Mutating a nanobody against a Rikenellaceae phosphoribohydrolase

The target was cytokinin riboside 5'-monophosphate phosphoribohydrolase from Rikenellaceae.

Target sequence: MIQKVTVYLGSAAGNSPEYADNAAELGRRLAQAGVEIIYGGASVGTMWTMASAAIEAGGKVTGVFPKNFKGKKESRDRRIEVRAQGLAEMVETPDLASRVAKMTELGQACIVLPGSWGTMHELFCWLLGRQLCEHSKPVFILNTDGYYDPLRELFATMASRGFMSETDAAIPCFCSTVGEIVEKVLNWE

Starting nanobody, numbered sequentially rather than by an antibody scheme: QVQLQESGGGLVQPGGSLRLSCAASGSTSGILMMGWYRQVPGKERELVATITTRGRTYFADSARGRFTISRGNAKNTVYLQMNNLKPEDTAVYYCWSFYPDEDQPETWGQGTQVTVSS

Backbone model:
């Protein structure tokens, strides 16, 4: 039974209300079911939309935030992640690599919403760990309005051109709606 | 379509107990979880407890330890057992259900009044 999920999602809001609406819906439904949420601990973009909806619904939310994001690197895009306040727990890590490792450790499954380089970094770390049999934790990808159609195509290409097995290409579960993901999480054995 | 009917509300003294019932009818096979919210006038509804189709339960902090939630044999009925009631528990209690249906993912009952006073 899945009791804790790691959610990877963007520090931006995207160009449609649908991304934020789905993030809020996911946070709300996981909280209502008593599923604890692990996320990056930022108070921006769809990351915060999901976390705040979960908190409002009475859920437990744990943030995992790197210490080295504290305001010293204005020439980098670190300003797009602001450390959240008001979470049930915040786990601080030394750097980005240890943040990703800790998020994989704490969650029993991951859910991936639309995002950019940071979200992809987190997704591929989880997928690689599955491929190398370092864990067996499931991966659910929310394909809001086809956002991840190119990614699905890329995975199929990796398999068809001989760089990956069909079994490994099937590791991520692409879902169309928040309800579908919640159902799979709640019914996971 | 799902319809929800609450019963069991009423007036009780502090320290007393009540048992709320909620019966779901209609197209109930898609329900993933059911539960209870409560609302004090002038405030937003707040979650009290939920139960999934597999019996997984969750309780808000205000309810944990005093309330229990269960499903009936037919699975279409949910019970909220409220013990050691306090005046702060006075509210309208709403049955709620969730199913993965993008048009109407939530259904609410009409509510039942619980009043805890001496």
């Amino acid at each position: 039974m899945i009791q804790k999920v790691t959610v990877y999602l963007g520090s931006a809001a995207g160009n449609s209300p649908e991304y934020a609406d789905n993030a809020a819906e996911l946070g709300r439904r996981l909280a209502q079911a008593g599923v604890e949420i692990i996320y990056g601990g930022a108070s921006v973009g769809t990351m915060w939309t999901m976390a705040s909806a979960a908190i409002e619904a009475g859920g437990k939310v744990t943030g995992v935030f790197p210490k080295n994001f504290k305001g010293k690197k204005e020439s980098r895009d670190r300003r797009i992640e602001v450390r959240a306040q008001g979470l049930a727990e915040m786990v601080e890590t030394p750097d980005l690599a240890s943040r990703v490792a800790k998020m994989t450790e704490l969650g029993q499954a991951c859910i991936v919403l639309p995002g950019s380089w940071g979200t992809m970094h987190e997704l591929f770390c989880w997928l690689l760990g599955r491929q190398l049999c370092e864990h067996s934790k499931p991966v659910f990808i929310l394909n809001t309005d086809g956002y991840y159609d190119p990614l699905r195509e890329l995975f199929a290409t990796m398999a068809s051109r001989g760089f990956m097995s069909e079994t490994d290409a099937a590791i991520p579960c692409f879902c169309s709606t928040v309800g579908e993901i919640v159902e799979k999480v709640l019914n996971w054995e | 379509q799902v319809q929800l009917q609450e019963s069991g509300g009423g007036l009780v003294q502090p320290g007393g107990s009540l048992r709320l019932s909620c019966a779901a009818s209609g197209s109930t096979s898609g329900i993933l979880m059911m539960g209870w919210y409560r609302q004090v006038p002038g405030k937003e509804r707040e979650l009290v407890a939920t139960i999934t189709t597999r019996g997984r339960t969750y309780f808000a902090d205000s309810a944990r330890g005093r309330f229990t939630i269960s499903r009936g044999n037919a699975k279409n009925t949910v019970y909220l057992q409220m013990n050691n009631l306090k005046p702060e528990d006075t509210a309208v209690y709403y049955c709620w259900s969730f199913y993965p249906d993008e048009d109407q993912p939530e259904t609410w009952g009409q509510g039942t009044q619980v009043t805890v006073s001496s």

All structures and outcomes here were predicted rather than measured, and real binding may differ.

The first variant made T50N in the nanobody's CDR2 loop, where Thr50 hydrogen-bonded to the backbone of target Gln32. Its predicted effect on binding, relative to the starting design, was a large reduction. No reliable pose emerged, but the longer amide may have suited that spot less well than threonine's hydroxyl. The starting design remained the parent, to be replaced only by a variant that beat it.

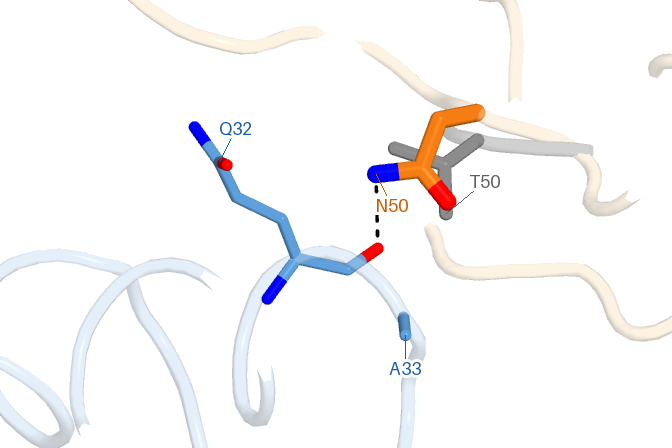
T50N near target Gln32 and Ala33, with the old side chain gray, the new one orange and target residues blue. Throughout, dashed lines are the polar contacts of just the one model drawn; the description keeps to bonds found in a majority of the models.

R54L replaced a CDR2 arginine that hydrogen-bonded to target Asn187 and formed a salt bridge with target Glu189. The change sharply decreased predicted affinity. The complex became uncertain, plausibly because leucine's side chain could make neither polar interaction.

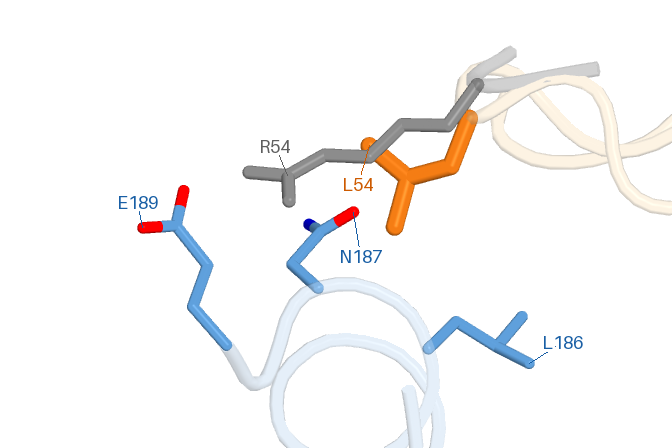
R54L laid onto the parent's pose, with target Leu186, Asn187 and Glu189.

Y58T changed a CDR2 tyrosine that lay against target Ala33 and Gly34 and hydrogen-bonded to the backbone of target Gly58. This variant was predicted to perform far worse than the parent. It could not be placed with confidence, and threonine may have been too short to reach the target's backbone.

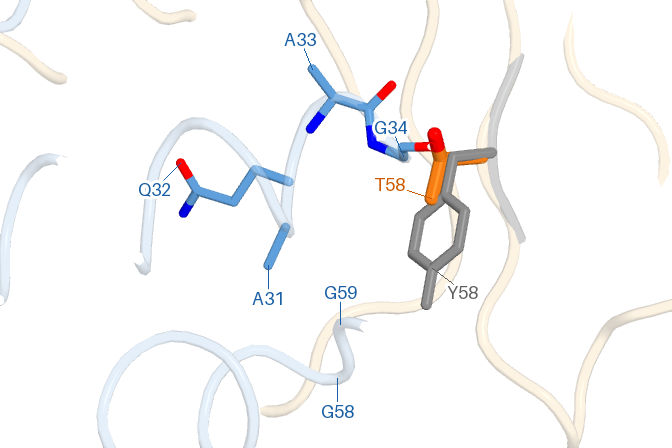
Y58T laid onto the parent's pose, with target Ala33, Gly34 and Gly58.

R56K altered another CDR2 arginine, which rested on target Met1 and hydrogen-bonded to the backbone of target Ile2. The modelled effect was much weaker binding. No dependable contacts could be read, but keeping the positive charge was evidently not enough.

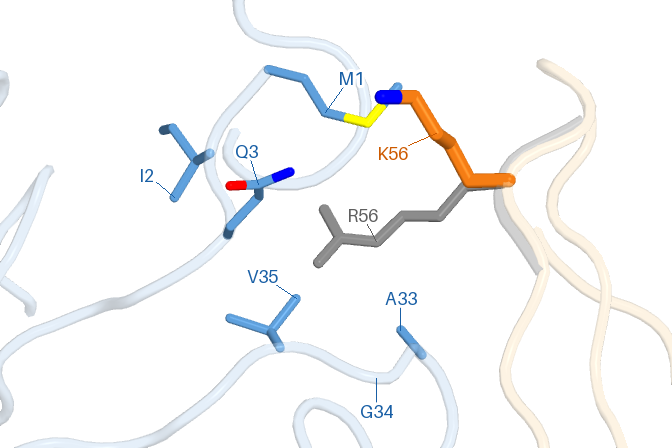
R56K laid onto the parent's pose, with target Met1 and Ile2.

F98Y and E102L came together in CDR3, where Phe98 leaned on target Arg29 and Glu102 only grazed target Thr177. The pair greatly increased predicted affinity, and this variant became the parent. Tyr98 still lay against Arg29, Leu102 made no lasting contact, and the nanobody's Glu44 no longer sat near the like-charged target Glu56. A more polar ring may have suited the arginine, though this variant alone could not divide the credit.

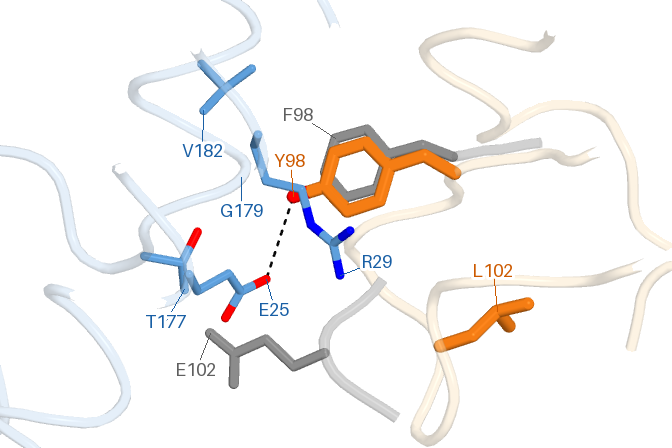
F98Y and E102L, with target Arg29 and Thr177.

P105W replaced a CDR3 proline that just brushed target Arg29. In the prediction, the variant fared far worse than the parent. Its placement was unreliable, perhaps because the loop needed proline's rigidity or had no room for tryptophan.

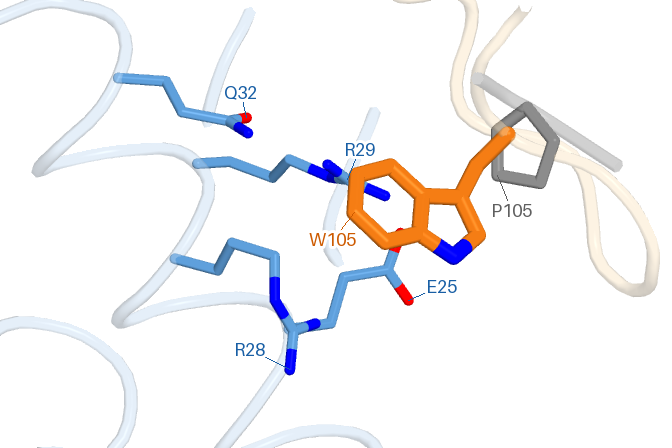
P105W laid onto the parent's pose, with target Arg28 and Arg29.

T52V changed a CDR2 threonine that scarcely reached target Leu186. The expected effect on binding was an improvement, and the mutation was kept. Val52 packed against Leu186, probably because trading a hydroxyl for a methyl gave the leucine a nonpolar partner without added bulk. Elsewhere, the nanobody's Met33 gained contact with target Arg29, and its Glu44 again approached target Glu56.

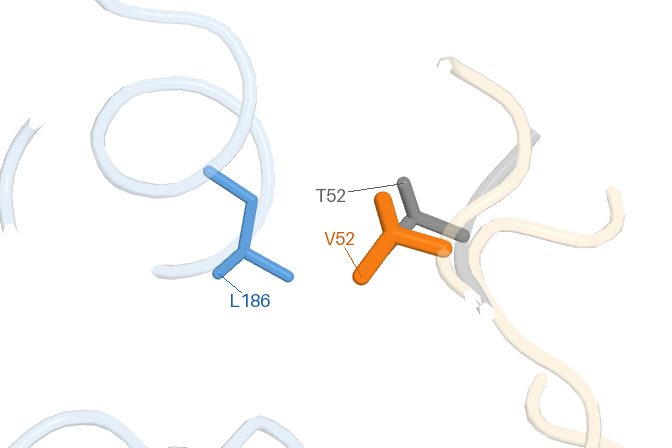
T52V beside target Leu186.

E106Q altered the CDR3 glutamate that lay against target Arg29 and formed a salt bridge with it. The change steeply lowered computed affinity. Gln106 still touched Arg29 and hydrogen-bonded to it, and the nanobody's Glu44 moved clear of target Glu56. Since the two side chains were nearly alike in shape, the missing negative charge was the likely cause.

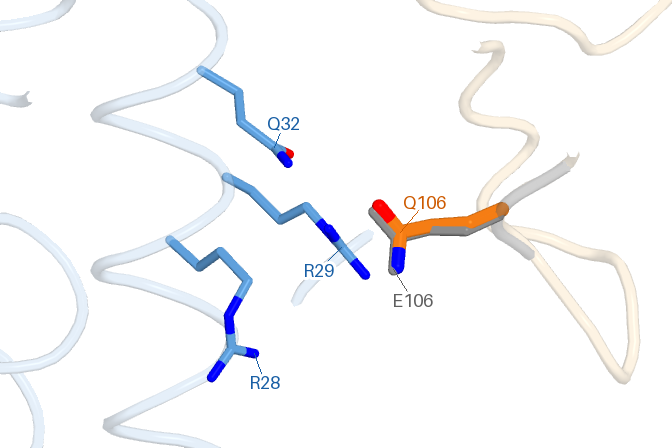
E106Q, with target Arg28, Arg29 and Gln32.

Y98F removed the hydroxyl from the CDR3 tyrosine resting on target Arg29. The variant was predicted to perform worse than the parent, so Tyr98 stayed. Phe98 touched the same arginine, leaving the difference unexplained by contacts, but this reversal suggested that the hydroxyl had contributed to the earlier double mutation's gain.

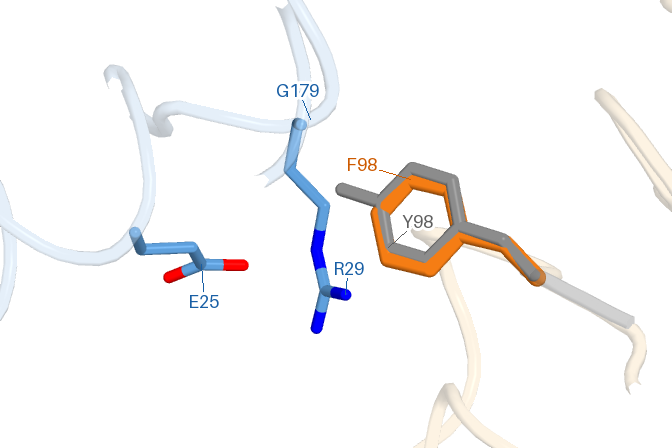
Y98F, with target Glu25, Arg29 and Gly179.

Y58N returned to the CDR2 tyrosine covering target Ala33 and Gly34. The predicted effect was stronger binding, making this the new parent. Asn58 kept both contacts and hydrogen-bonded to the backbones of target Ala31 and Gln32, although the nanobody's Leu47 lost touch with target Gln32, and its Arg56 with target Leu186. The amide probably had a reach and geometry for those bonds that threonine, tried in an earlier parent, lacked.

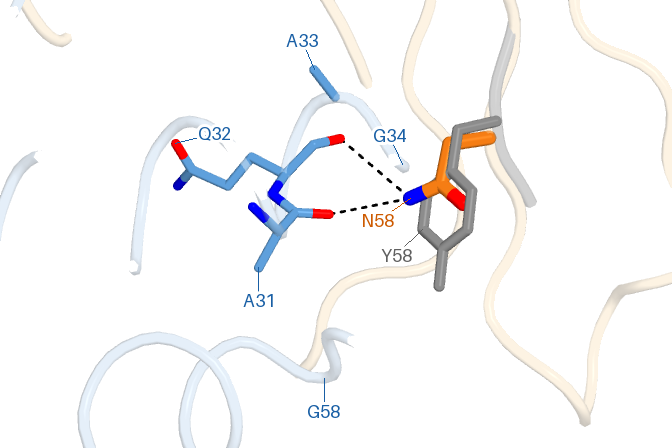
Y58N, with target Ala31, Gln32, Ala33 and Gly34.

R54P and Y98Q changed two loops at once. Arg54 had touched target Asn187 and paired with target Glu189, while Tyr98 had rested on target Arg29. Together the changes greatly decreased modelled affinity. No convincing pose remained, and the lost salt bridge, the lost ring or proline's backbone constraint could each have been responsible.

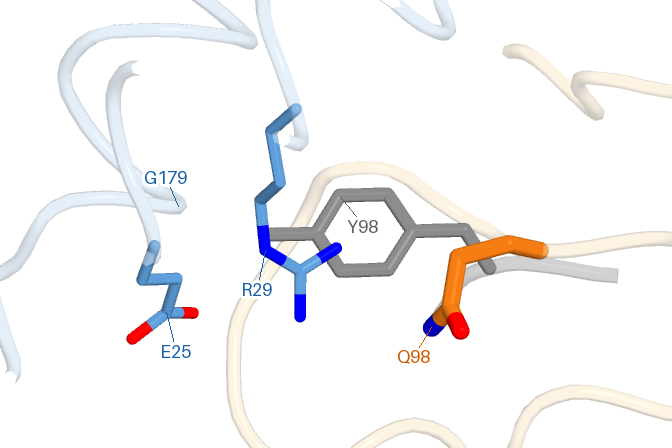
Y98Q, with target Glu25, Arg29 and Gly179.

T50Q revisited the CDR2 threonine that sat against target Gln32 and bonded to its backbone. The variant was computed to do far worse than the parent. As with asparagine, the binding mode was unclear, and the two results suggested a pocket too tight for longer amides.

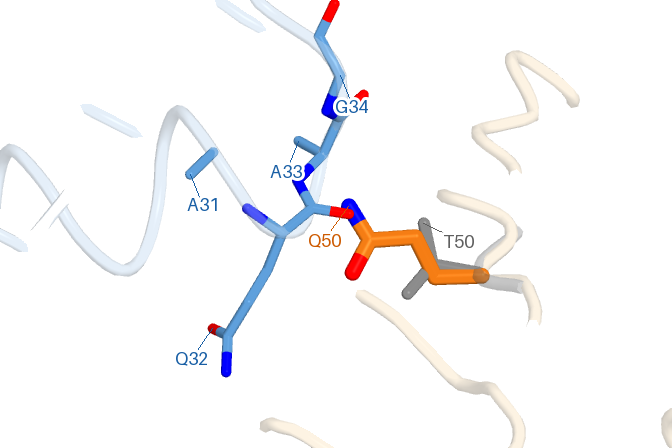
T50Q laid onto the parent's pose, with target Gln32 and Ala33.

R56F replaced the CDR2 arginine that by now touched target Met1 and Val35 and hydrogen-bonded to the target backbone at Ile2, Ala33 and Gly34. The expected effect on binding was a large loss. The pose was uncertain, but a rigid ring with no hydrogen-bond donor probably matched that backbone poorly.

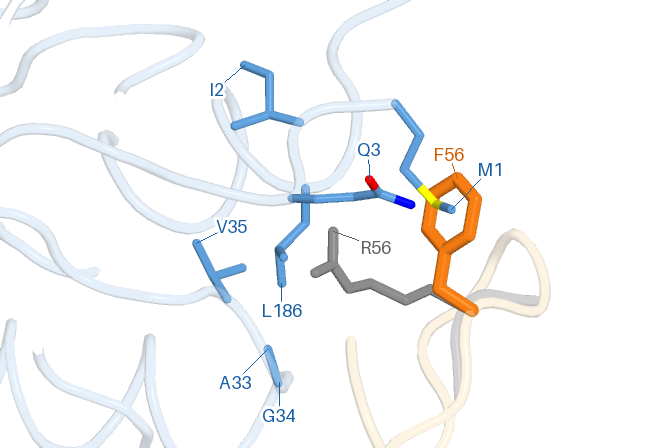
R56F laid onto the parent's pose, with target Met1, Ile2 and Val35.

R56Q put a neutral amide in place of the same backbone-bonding arginine. The change left predicted affinity about the same, and the parent kept Arg56. Gln56 retained only the contact with target Met1, while the nanobody's Leu47 regained target Gln32. Neither the charge nor the backbone bonds therefore seemed essential. The contacts did not explain why glutamine was tolerated when lysine, in an earlier parent, was not.

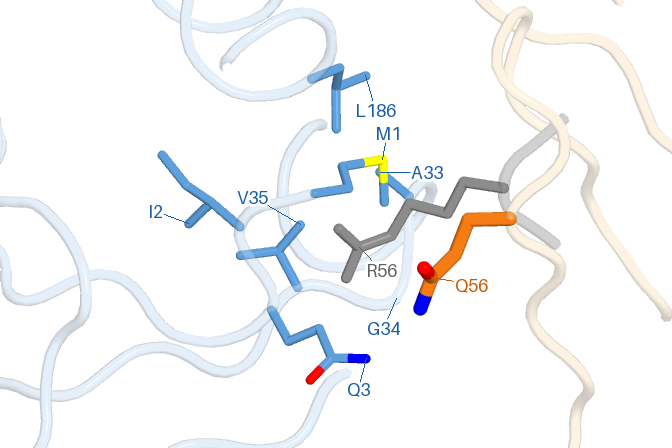
R56Q, with target Met1, Ile2 and Val35.

V52I and R54F were combined in CDR2, where Val52 met target Leu186 and Arg54 engaged target Asn187 and Glu189. The variant's predicted performance fell far below the parent's. It had no trustworthy pose. Losing the salt bridge would fit the other Arg54 replacements, but crowding by isoleucine could not be excluded.

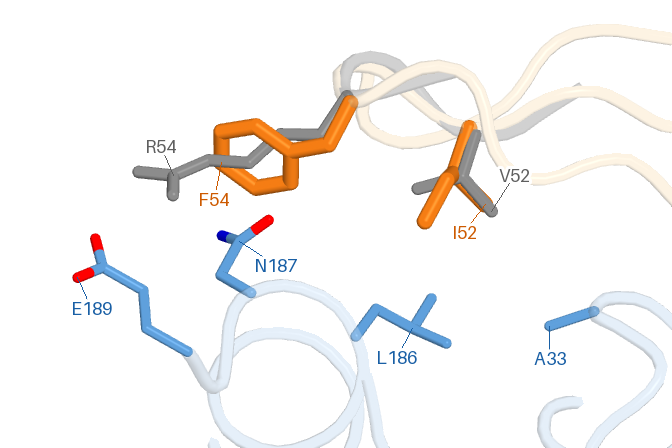
V52I and R54F laid onto the parent's pose, with target Leu186, Asn187 and Glu189.

Y98R exchanged the CDR3 ring lying on target Arg29 for an arginine. The modelled effect was a steep drop in binding. The new contacts could not be assigned, though repulsion between neighbouring positive charges was a plausible reason.

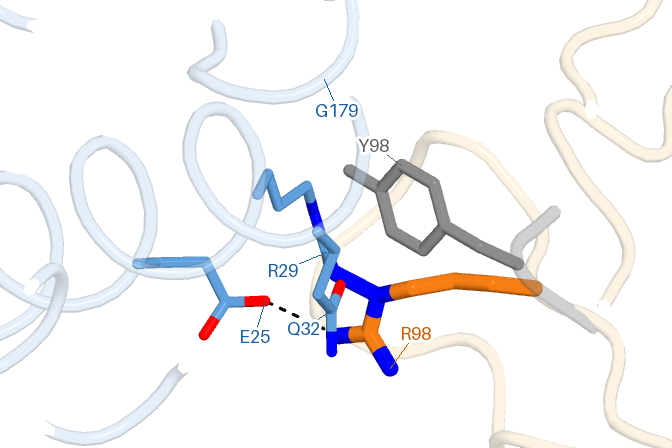
Y98R, with target Glu25 and Arg29.

M33W changed the CDR1 methionine nestled against target Arg29, Gln32 and Ala33. The change strongly reduced predicted affinity. The nanobody no longer had a clear placement, perhaps because a bulky indole could not fit where a flexible chain had.

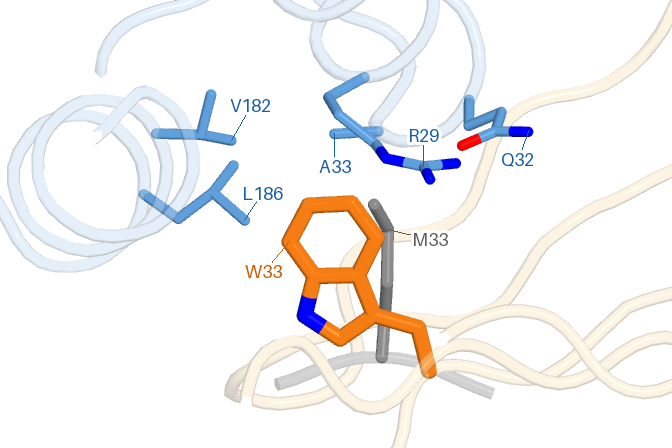
M33W, with target Arg29, Gln32 and Ala33.

The best design overall carried T52V, Y58N, F98Y and E102L. It had a confidently modelled interface and was predicted to bind far better than the starting nanobody.

Its sequence: QVQLQESGGGLVQPGGSLRLSCAASGSTSGILMMGWYRQVPGKERELVATIVTRGRTNFADSARGRFTISRGNAKNTVYLQMNNLKPEDTAVYYCWSYYPDLDQPETWGQGTQVTVSS

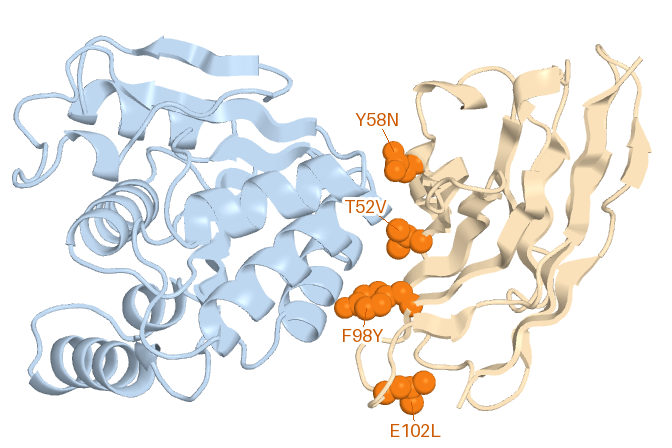
The whole final complex, with the target pale blue, the nanobody pale orange and side chains that differ from the start as orange spheres.

For this target, the predictions favored a binder that met target Arg29 with a negative charge at position 106 and an aromatic ring, preferably tyrosine, at 98. Along target Ala31 to Gly34, they favored the nanobody's compact backbone-bonding Thr50 and Asn58 and its flexible Met33. Near the target's C-terminus, they favored a small nonpolar valine at 52 against target Leu186 and an arginine at 54 paired with target Glu189. Binder position 56 accepted arginine or glutamine beside target Met1. The nanobody's Leu32, Tyr37, Trp96 and Pro100 also made contacts but were never varied, and the contribution of its Leu102 was never isolated.

The predictions disfavored removing either salt bridge, placing longer amides at binder position 50, or introducing tryptophan at 33 or 105. They also went against lysine or phenylalanine at 56, threonine at 58, and an arginine at 98 facing the target's own Arg29.